The binder covers a surface of a VRR-NUC domain-containing protein from a Bacteroidota bacterium that is made up of a short strand, neighbouring helices and several loops. It is an 87-residue minibinder that presents its first and second helices to this surface. All structures and binding effects described here come from computation rather than measurement.

Target sequence: MKKPWTKVPESDIETYLVEAVKDIGGECIKGNAHNSRGMPDRIAILPKGLVVFIEVKRPGLKPRPNQRVRIKRFRKMGHTAVYVNTYGMIDALIRWMQRQMADRRVVGTEQVCNRMTCNERITIPWKEHVEKLYT

Starting binder sequence: NIKKKILQILEMIMEDFESDDDPEQVEIIRDEISDFLKDLASLLPDDEKELKEIVEELREAVSKGEDKDVIVRIMKRLVEAFKKLLQ

Predicted complex (target, then binder):
């Protein structure tokens, strides 16, 4: 096992990430480790509704198994979850974020919700499903 | 020395790239590889023809979106060429 090629502590990587996210108009807030095992260290909140969960490691290290499980679970829910362990990887992540924000609608995002349809699904969800399962 | 540090960085990036299956993570590492190779190409002296050829082959493979196993194979050739340089 080779030692990390630098003596960079995890805190230096984290600080670089926080400033890089800020530089592109985002906020990089701490995840709440007290309430959830394996929660990523940081949550990047970015313009255009982009949210990225980020696990921070020092160079040469990767997320532990429980952290990888959480990353994969968030991805299955449709969220972006990654790890970073070098300044170069952070630079790449920032470029990725900028591309995602540029691809989103410039004029704005419209979300059309038919309140009648939404309310009908909410008010009759489990009883209707139970009937279908037993018929 | 700087050549040894370059080799260590290359090996670290290659290990991360080879071992990760998540598409978004792989995309980010691929972009990191591209940046690293650009910097490396600018640092290599003109008389390092073998290294420059492998670096350009790898840059082309990354740019074309070649499969991970193709890129890792070329990265391994680059690692071996760097090891010979350090002898």
């Amino acid at each position: 096992m080779k030692k990390p090629w630098t003596k960079v502590p995890e805190s230096d990587i984290e600080t670089y990430l926080v400033e890089a996210v800020k530089d592109i108009g985002g906020e990089c807030i701490k995840g709440n480790a007290h309430n959830s095992r394996g929660m990523p260290d940081r949550i990047a909140i970015l313009p255009k509704g982009l949210v990225v969960f980020i696990e921070v490691k020092r160079p040469g290290l990767k997320p532990r198994p429980n952290q990888r499980v959480r990353i994969k679970r968030f991805r299955k829910m449709g969220h972006t979850a990654v790890y970073v362990n070098t300044y170069g990887m952070i630079d790449a992540l920032i470029r990725w974020m900028q591309r995602q924000m540029a691809d989103r609608r410039v004029v704005g995002t419209e979300q059309v919700c038919n309140r009648m349809t939404c309310n009908e699904r909410i008010t009759i969800p489990w009883k209707e499903h139970v009937e279908k399962l037993y018929t | 020395n700087i050549k040894k540090k370059i080799l260590q960085i290359l090996e670290m990036i290659m290990e991360d790239f080879e071992s990760d299956d998540d598409p978004e993570q792989v995309e980010i590492i691929r972009d990191e590889i591209s940046d690293f190779l650009k910097d490396l190409a600018s640092l290599l002296p003109d008389d390092e023809k073998e290294l420059k050829e492998i670096v350009e082959e790898l840059r082309e493979a990354v740019s074309k979106g070649e499969d991970k196993d193709v890129i890792v194979r070329i990265m391994k050739r680059l690692v071996e060429a760097f090891k010979k340089l350090l002898q």

Each step makes one substitution in the best design so far and is judged against that design.

Step 1 is D20F, in a binder loop where the aspartate only grazes target Y83. D20F is likely a major setback, and the starting design stays. The variant cannot be placed on the target with confidence. So faint a contact does not explain the loss, but the aspartate may help shape the turn between the helices.

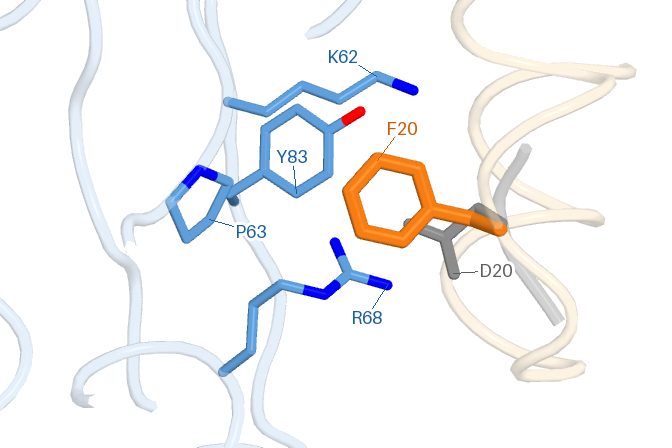
D20F near target K62, P63, R68 and Y83, with the variant overlaid on the earlier pose (old side chain gray, new one orange, target residues blue). These views use one predicted model apiece and draw its polar contacts as dashes; some don't hold up in repeat predictions, and the text doesn't count them.

Step 2 is I9Q, in the first helix, where the isoleucine rests against target W5. For the I9Q variant, the predicted strength of binding shrinks, and the isoleucine is kept. Glutamine makes no lasting contact, probably because its polar amide is a poorer partner for an aromatic ring.

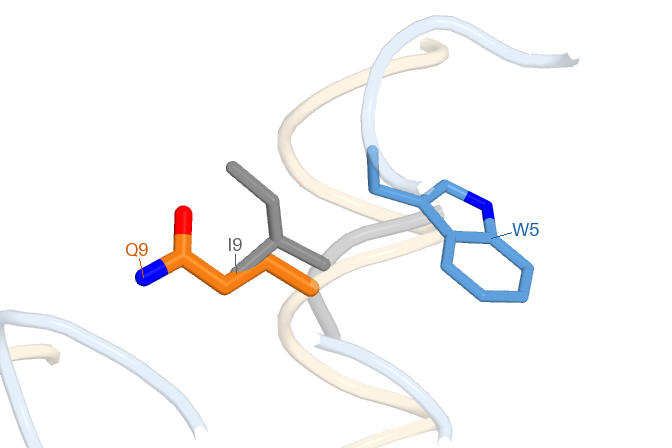
I9Q beside target W5.

Step 3 is D31I, in the second helix, where the aspartate lies against target A92 and forms a salt bridge with R95. The reading on D31I is a probable gain in affinity, and it is carried forward. Isoleucine packs against target A92, R95, W96 and R99, while binder M12 leaves target W5. Covering the tryptophan and the hydrocarbon stems of the arginines seems to be worth more than the salt bridge.

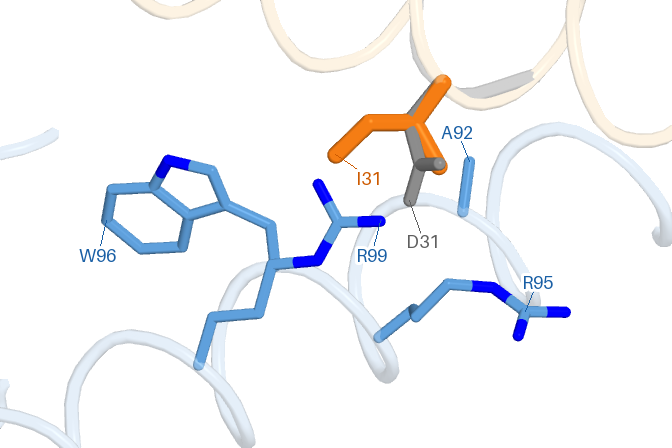
D31I with target A92, R95, W96 and R99, the old binder overlaid on the new pose.

Step 4 is L40M, at a second-helix leucine with no persistent target contact. In the L40M variant, the binder's modelled hold on the target is essentially unchanged, so leucine stays. Methionine only brushes target W126, apparently too lightly to matter.

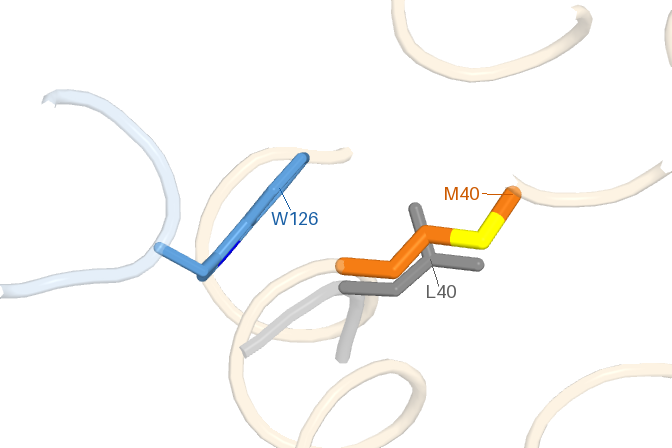
L40M near target W126.

Step 5 is I9W, at an isoleucine that now lies against target V130 and Y134. The expected effect on the binder's hold is a loosening, and the substitution is dropped. Tryptophan meets target W5 and W126 instead, and binder M12 regains target W5. Taken with I9Q, this suggests that the site prefers a compact nonpolar side chain to either a polar or a bulky one.

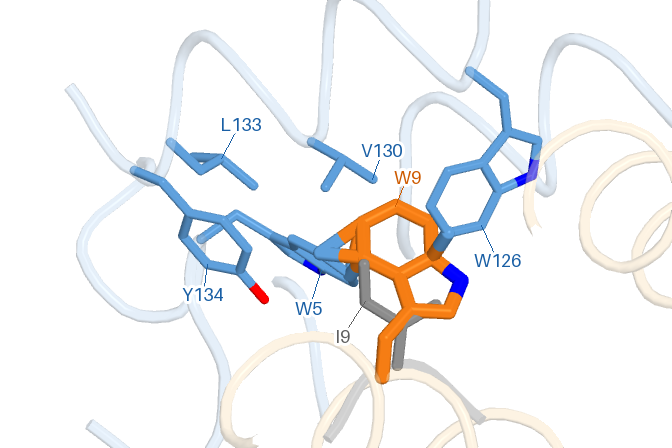
I9W among target W5, W126, V130, L133 and Y134.

Step 6 is L43G, in the second helix, where the leucine leans on target W126. If L43G were made, binding would probably be about the same, and it is not adopted. Glycine has no stable contact with the target, which implies that the leucine's packing contributes little.

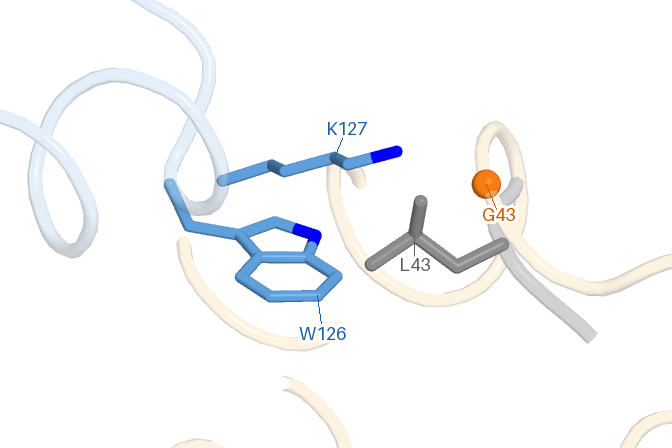
L43G near target W126 and K127.

Step 7 is E32P, at a second-helix glutamate that hydrogen bonds to target T86 and lies over G88 and M89. E32P is likely a severe setback and is discarded. No reliable bound arrangement emerges. Proline cannot make the side-chain hydrogen bond and lacks the backbone NH that a helix needs, so it probably distorts a central part of the binding face.

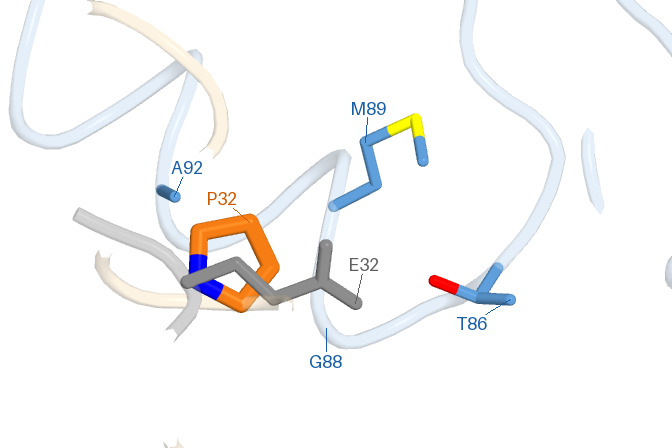
E32P with target T86, G88, M89 and A92.

Step 8 is L43E, again replacing the leucine that rests on target W126. For the L43E variant, the computed strength of binding grows, and D31I/L43E becomes the best design so far. Glutamate packs against target W126 and K127 and forms a salt bridge with the lysine. Elsewhere, binder M12 returns to target W5 and binder E32 loses its hydrogen bond to target T86. Since glycine here makes little difference, the gain plausibly comes from the new charge pair rather than from removing leucine.

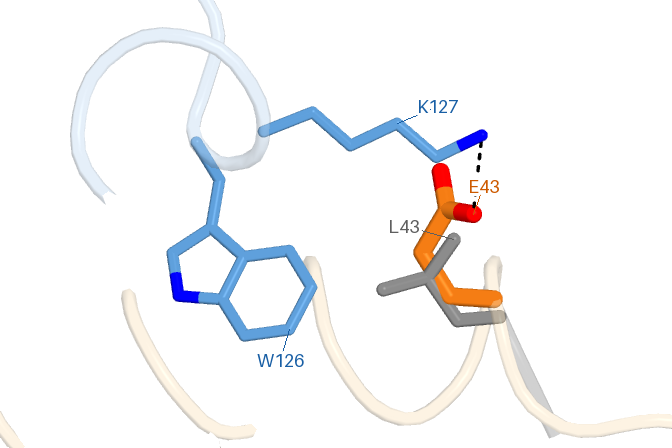
L43E with target W126 and K127.

Step 9 is K5I, in the first helix, where the lysine lies along target V130 and Y134. The prediction for K5I is a large loss in affinity, so lysine is retained. Isoleucine keeps those partners and adds target W5, but other contacts shift. Binder Q8 loses its hydrogen bond to target Y134, binder I9 trades target V130 for W126, and binder E43 leaves W126, while binder D20 and E32 gain hydrogen bonds to target Y83 and T86. The contacts do not explain so large a loss, though a short, branched residue may seat the helix less well.

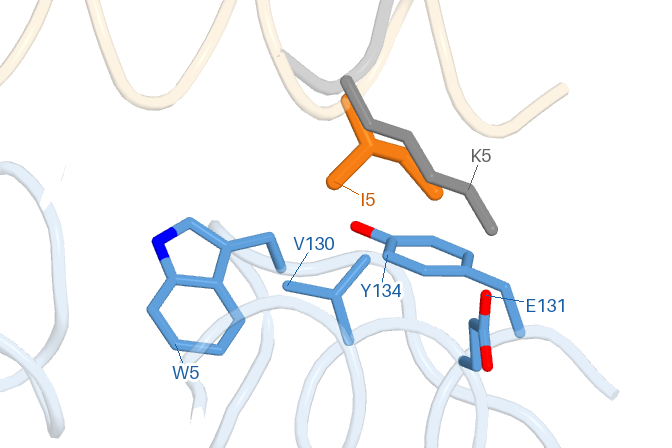
K5I among target W5, V130, E131 and Y134.

Step 10 is E24Y, early in the second helix, where the glutamate hydrogen bonds to target T80 and packs against T80 and W96. In the E24Y variant, the binder's predicted hold is weaker, and glutamate stays. Tyrosine keeps the packing without the hydrogen bond. Binder I28 loses target V82, while binder E32 recovers its bond to target T86. The rigid ring may be too bulky beside the target's strand.

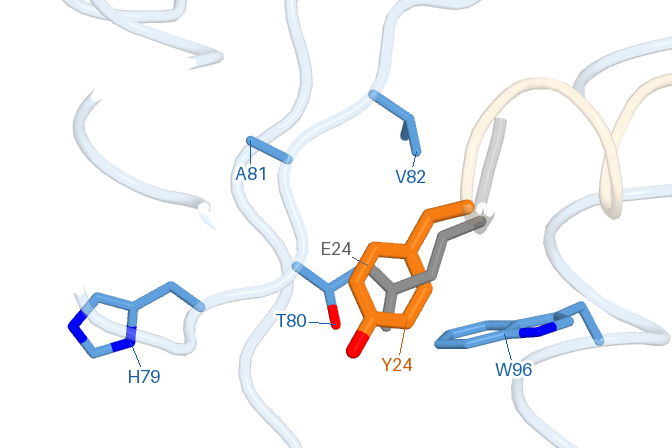
E24Y with target H79, T80, A81, V82 and W96.

Step 11 is D35F, at a second-helix aspartate that forms a salt bridge with target R95. The modelled effect on the binder's hold is a tightening, and D31I/D35F/L43E is carried forward. Phenylalanine packs against target D91, A92, R95 and T123, and binder E32 again hydrogen bonds to target T86. As at position 31, broad nonpolar contact appears to outweigh pairing with R95. Removing a negative charge near target D91 may also help.

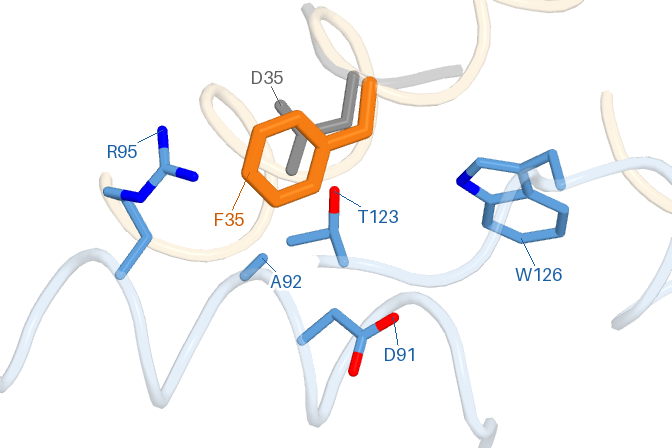
D35F with target D91, A92, R95, T123 and W126.

Step 12 is D67S, in a binder loop with no sustained target contact. If D67S were made, binding would probably be all but untouched, so aspartate remains. Serine does not engage the target either, which fits the result. Binder E24 stops packing against target R75, at no evident cost.

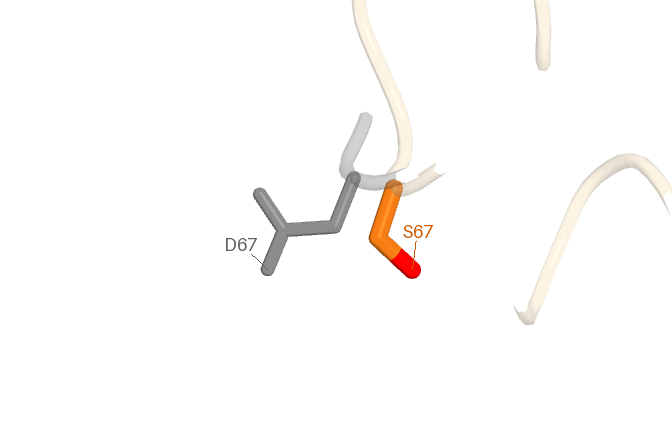
D67S, with no target residue close enough to be drawn.

Step 13 is K5E, returning to the lysine that lies along target V130 and Y134. K5E is likely a setback and is not kept. Glutamate only skims target P4, W5, T6 and H129. Binder Q8 loses its hydrogen bond to target Y134, and binder M12 exchanges target W5 and T86 for T6. Both replacements at position 5 shorten the side chain and remove its positive charge, so either feature could be what holds this end of the helix in place.

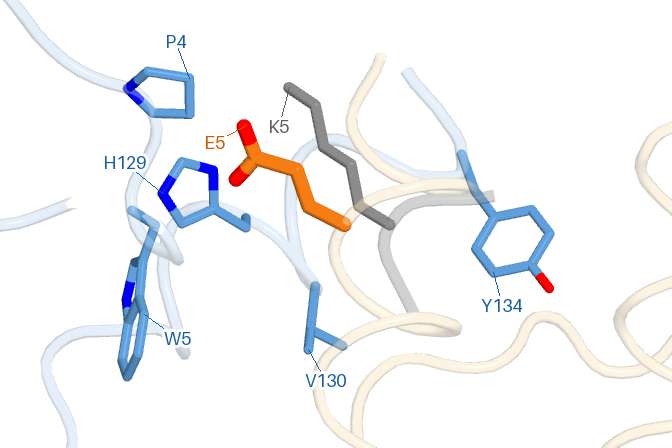
K5E among target P4, W5, H129, V130 and Y134.

Step 14 is E24Q, at a glutamate that now packs against target R75, T80 and W96, with a salt bridge to R75 and a hydrogen bond to T80. For the E24Q variant, the predicted strength of binding persists, and the best design so far is unchanged. Glutamine keeps only the packing on T80, and binder I28 loses target V82. The charge and hydrogen bond thus seem dispensable, leaving bulk as the likelier problem with tyrosine.

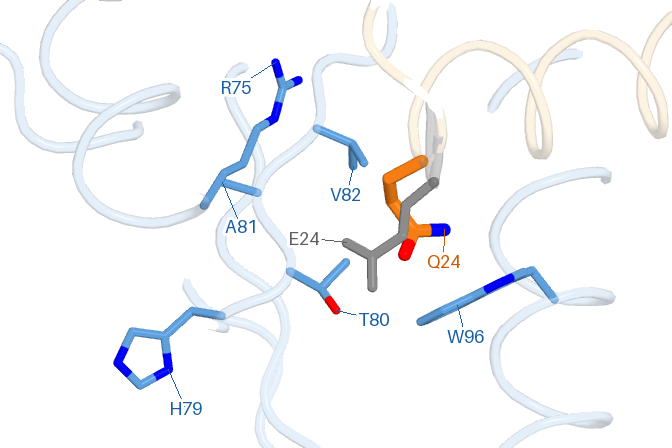
E24Q with target R75, H79, T80, A81, V82 and W96.

Step 15 is D16N, in the first helix, where the aspartate hydrogen bonds to target Y83 and N85. The reading on D16N is probably a steep loss in affinity, and aspartate is retained. Asparagine makes only glancing contact with target K62, Y83, N85 and M89. Binder Q8 loses its hydrogen bond to target Y134, and binder M12 and E24 stop packing on target G60 and R75, respectively, although binder I9 gains target Y134. Because the two side chains are nearly the same size, the site probably needs the carboxylate, which accepts hydrogen bonds at both oxygens and complements nearby K62.

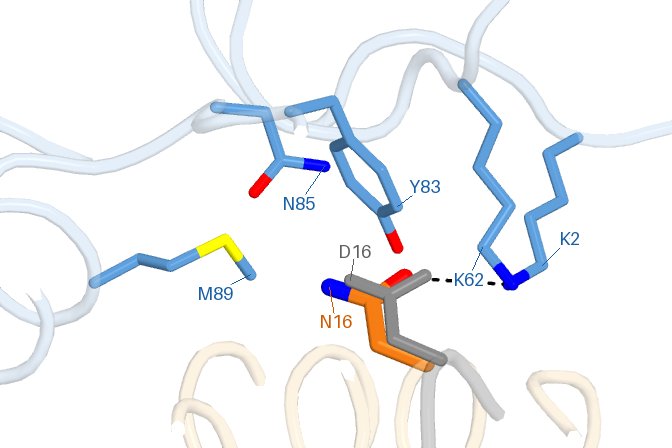
D16N with target K2, K62, Y83, N85 and M89.

Step 16 is Q8Y, at a first-helix glutamine that packs against target Y134 and hydrogen bonds to it. In the Q8Y variant, the binder's computed hold is about the same, so glutamine stays. Tyrosine packs against target W5 and Y134 without the hydrogen bond, and binder F35 loses target T123. The added aromatic contact may roughly offset these losses.

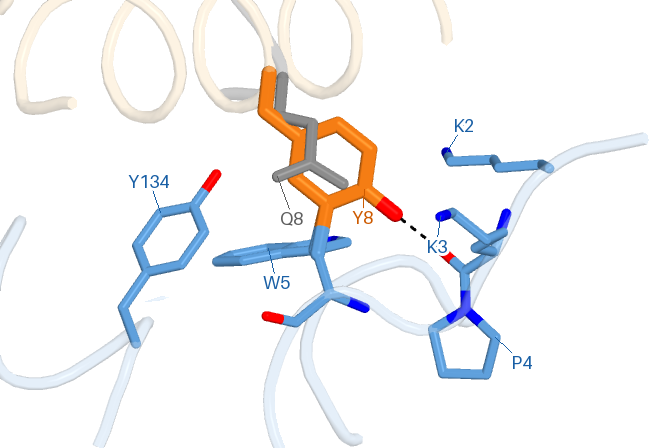
Q8Y with target K2, K3, P4, W5 and Y134.

The best design overall is D31I/D35F/L43E. It is predicted to bind far better than the starting design, and its interface is modelled with confidence.

Final binder sequence: NIKKKILQILEMIMEDFESDDDPEQVEIIRIEISFFLKDLASELPDDEKELKEIVEELREAVSKGEDKDVIVRIMKRLVEAFKKLLQ

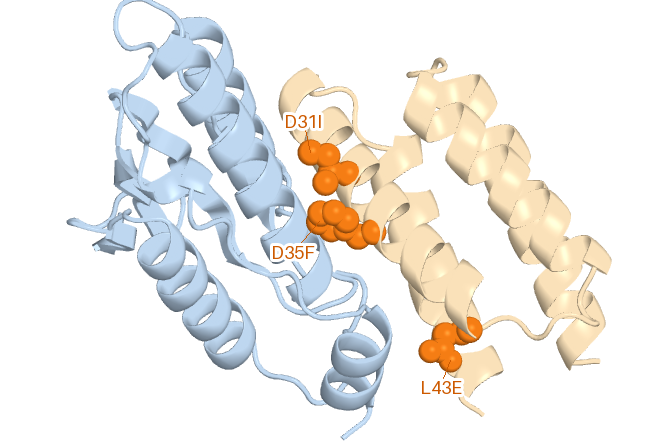
The final complex, with the target pale blue, the binder pale orange and the side chains that differ from the start as orange spheres.

Against this target, the predictions favor nonpolar cover of the helix bearing A92, R95 and W96, supplied by isoleucine at binder position 31 and phenylalanine at 35 in place of aspartates. Binder I28 extends that patch to target V82 and L93, and binder Q25 hydrogen bonds to the backbone of target Y83, although neither is varied here. The predictions also favor carboxylates at particular sites: aspartate at binder position 16 for target Y83 and N85, and glutamate at 43 for target K127. Near target W5, V130 and Y134, they favor lysine at binder position 5 and a compact hydrophobic residue at 9.

Binder positions 8, 40 and 67 tolerate the replacements tried, and position 24 accepts glutamine. The changes to avoid, on these predictions, are proline in place of binder E32, phenylalanine in place of loop residue D20, asparagine at 16, isoleucine or glutamate at 5, glutamine or tryptophan at 9, and tyrosine at 24.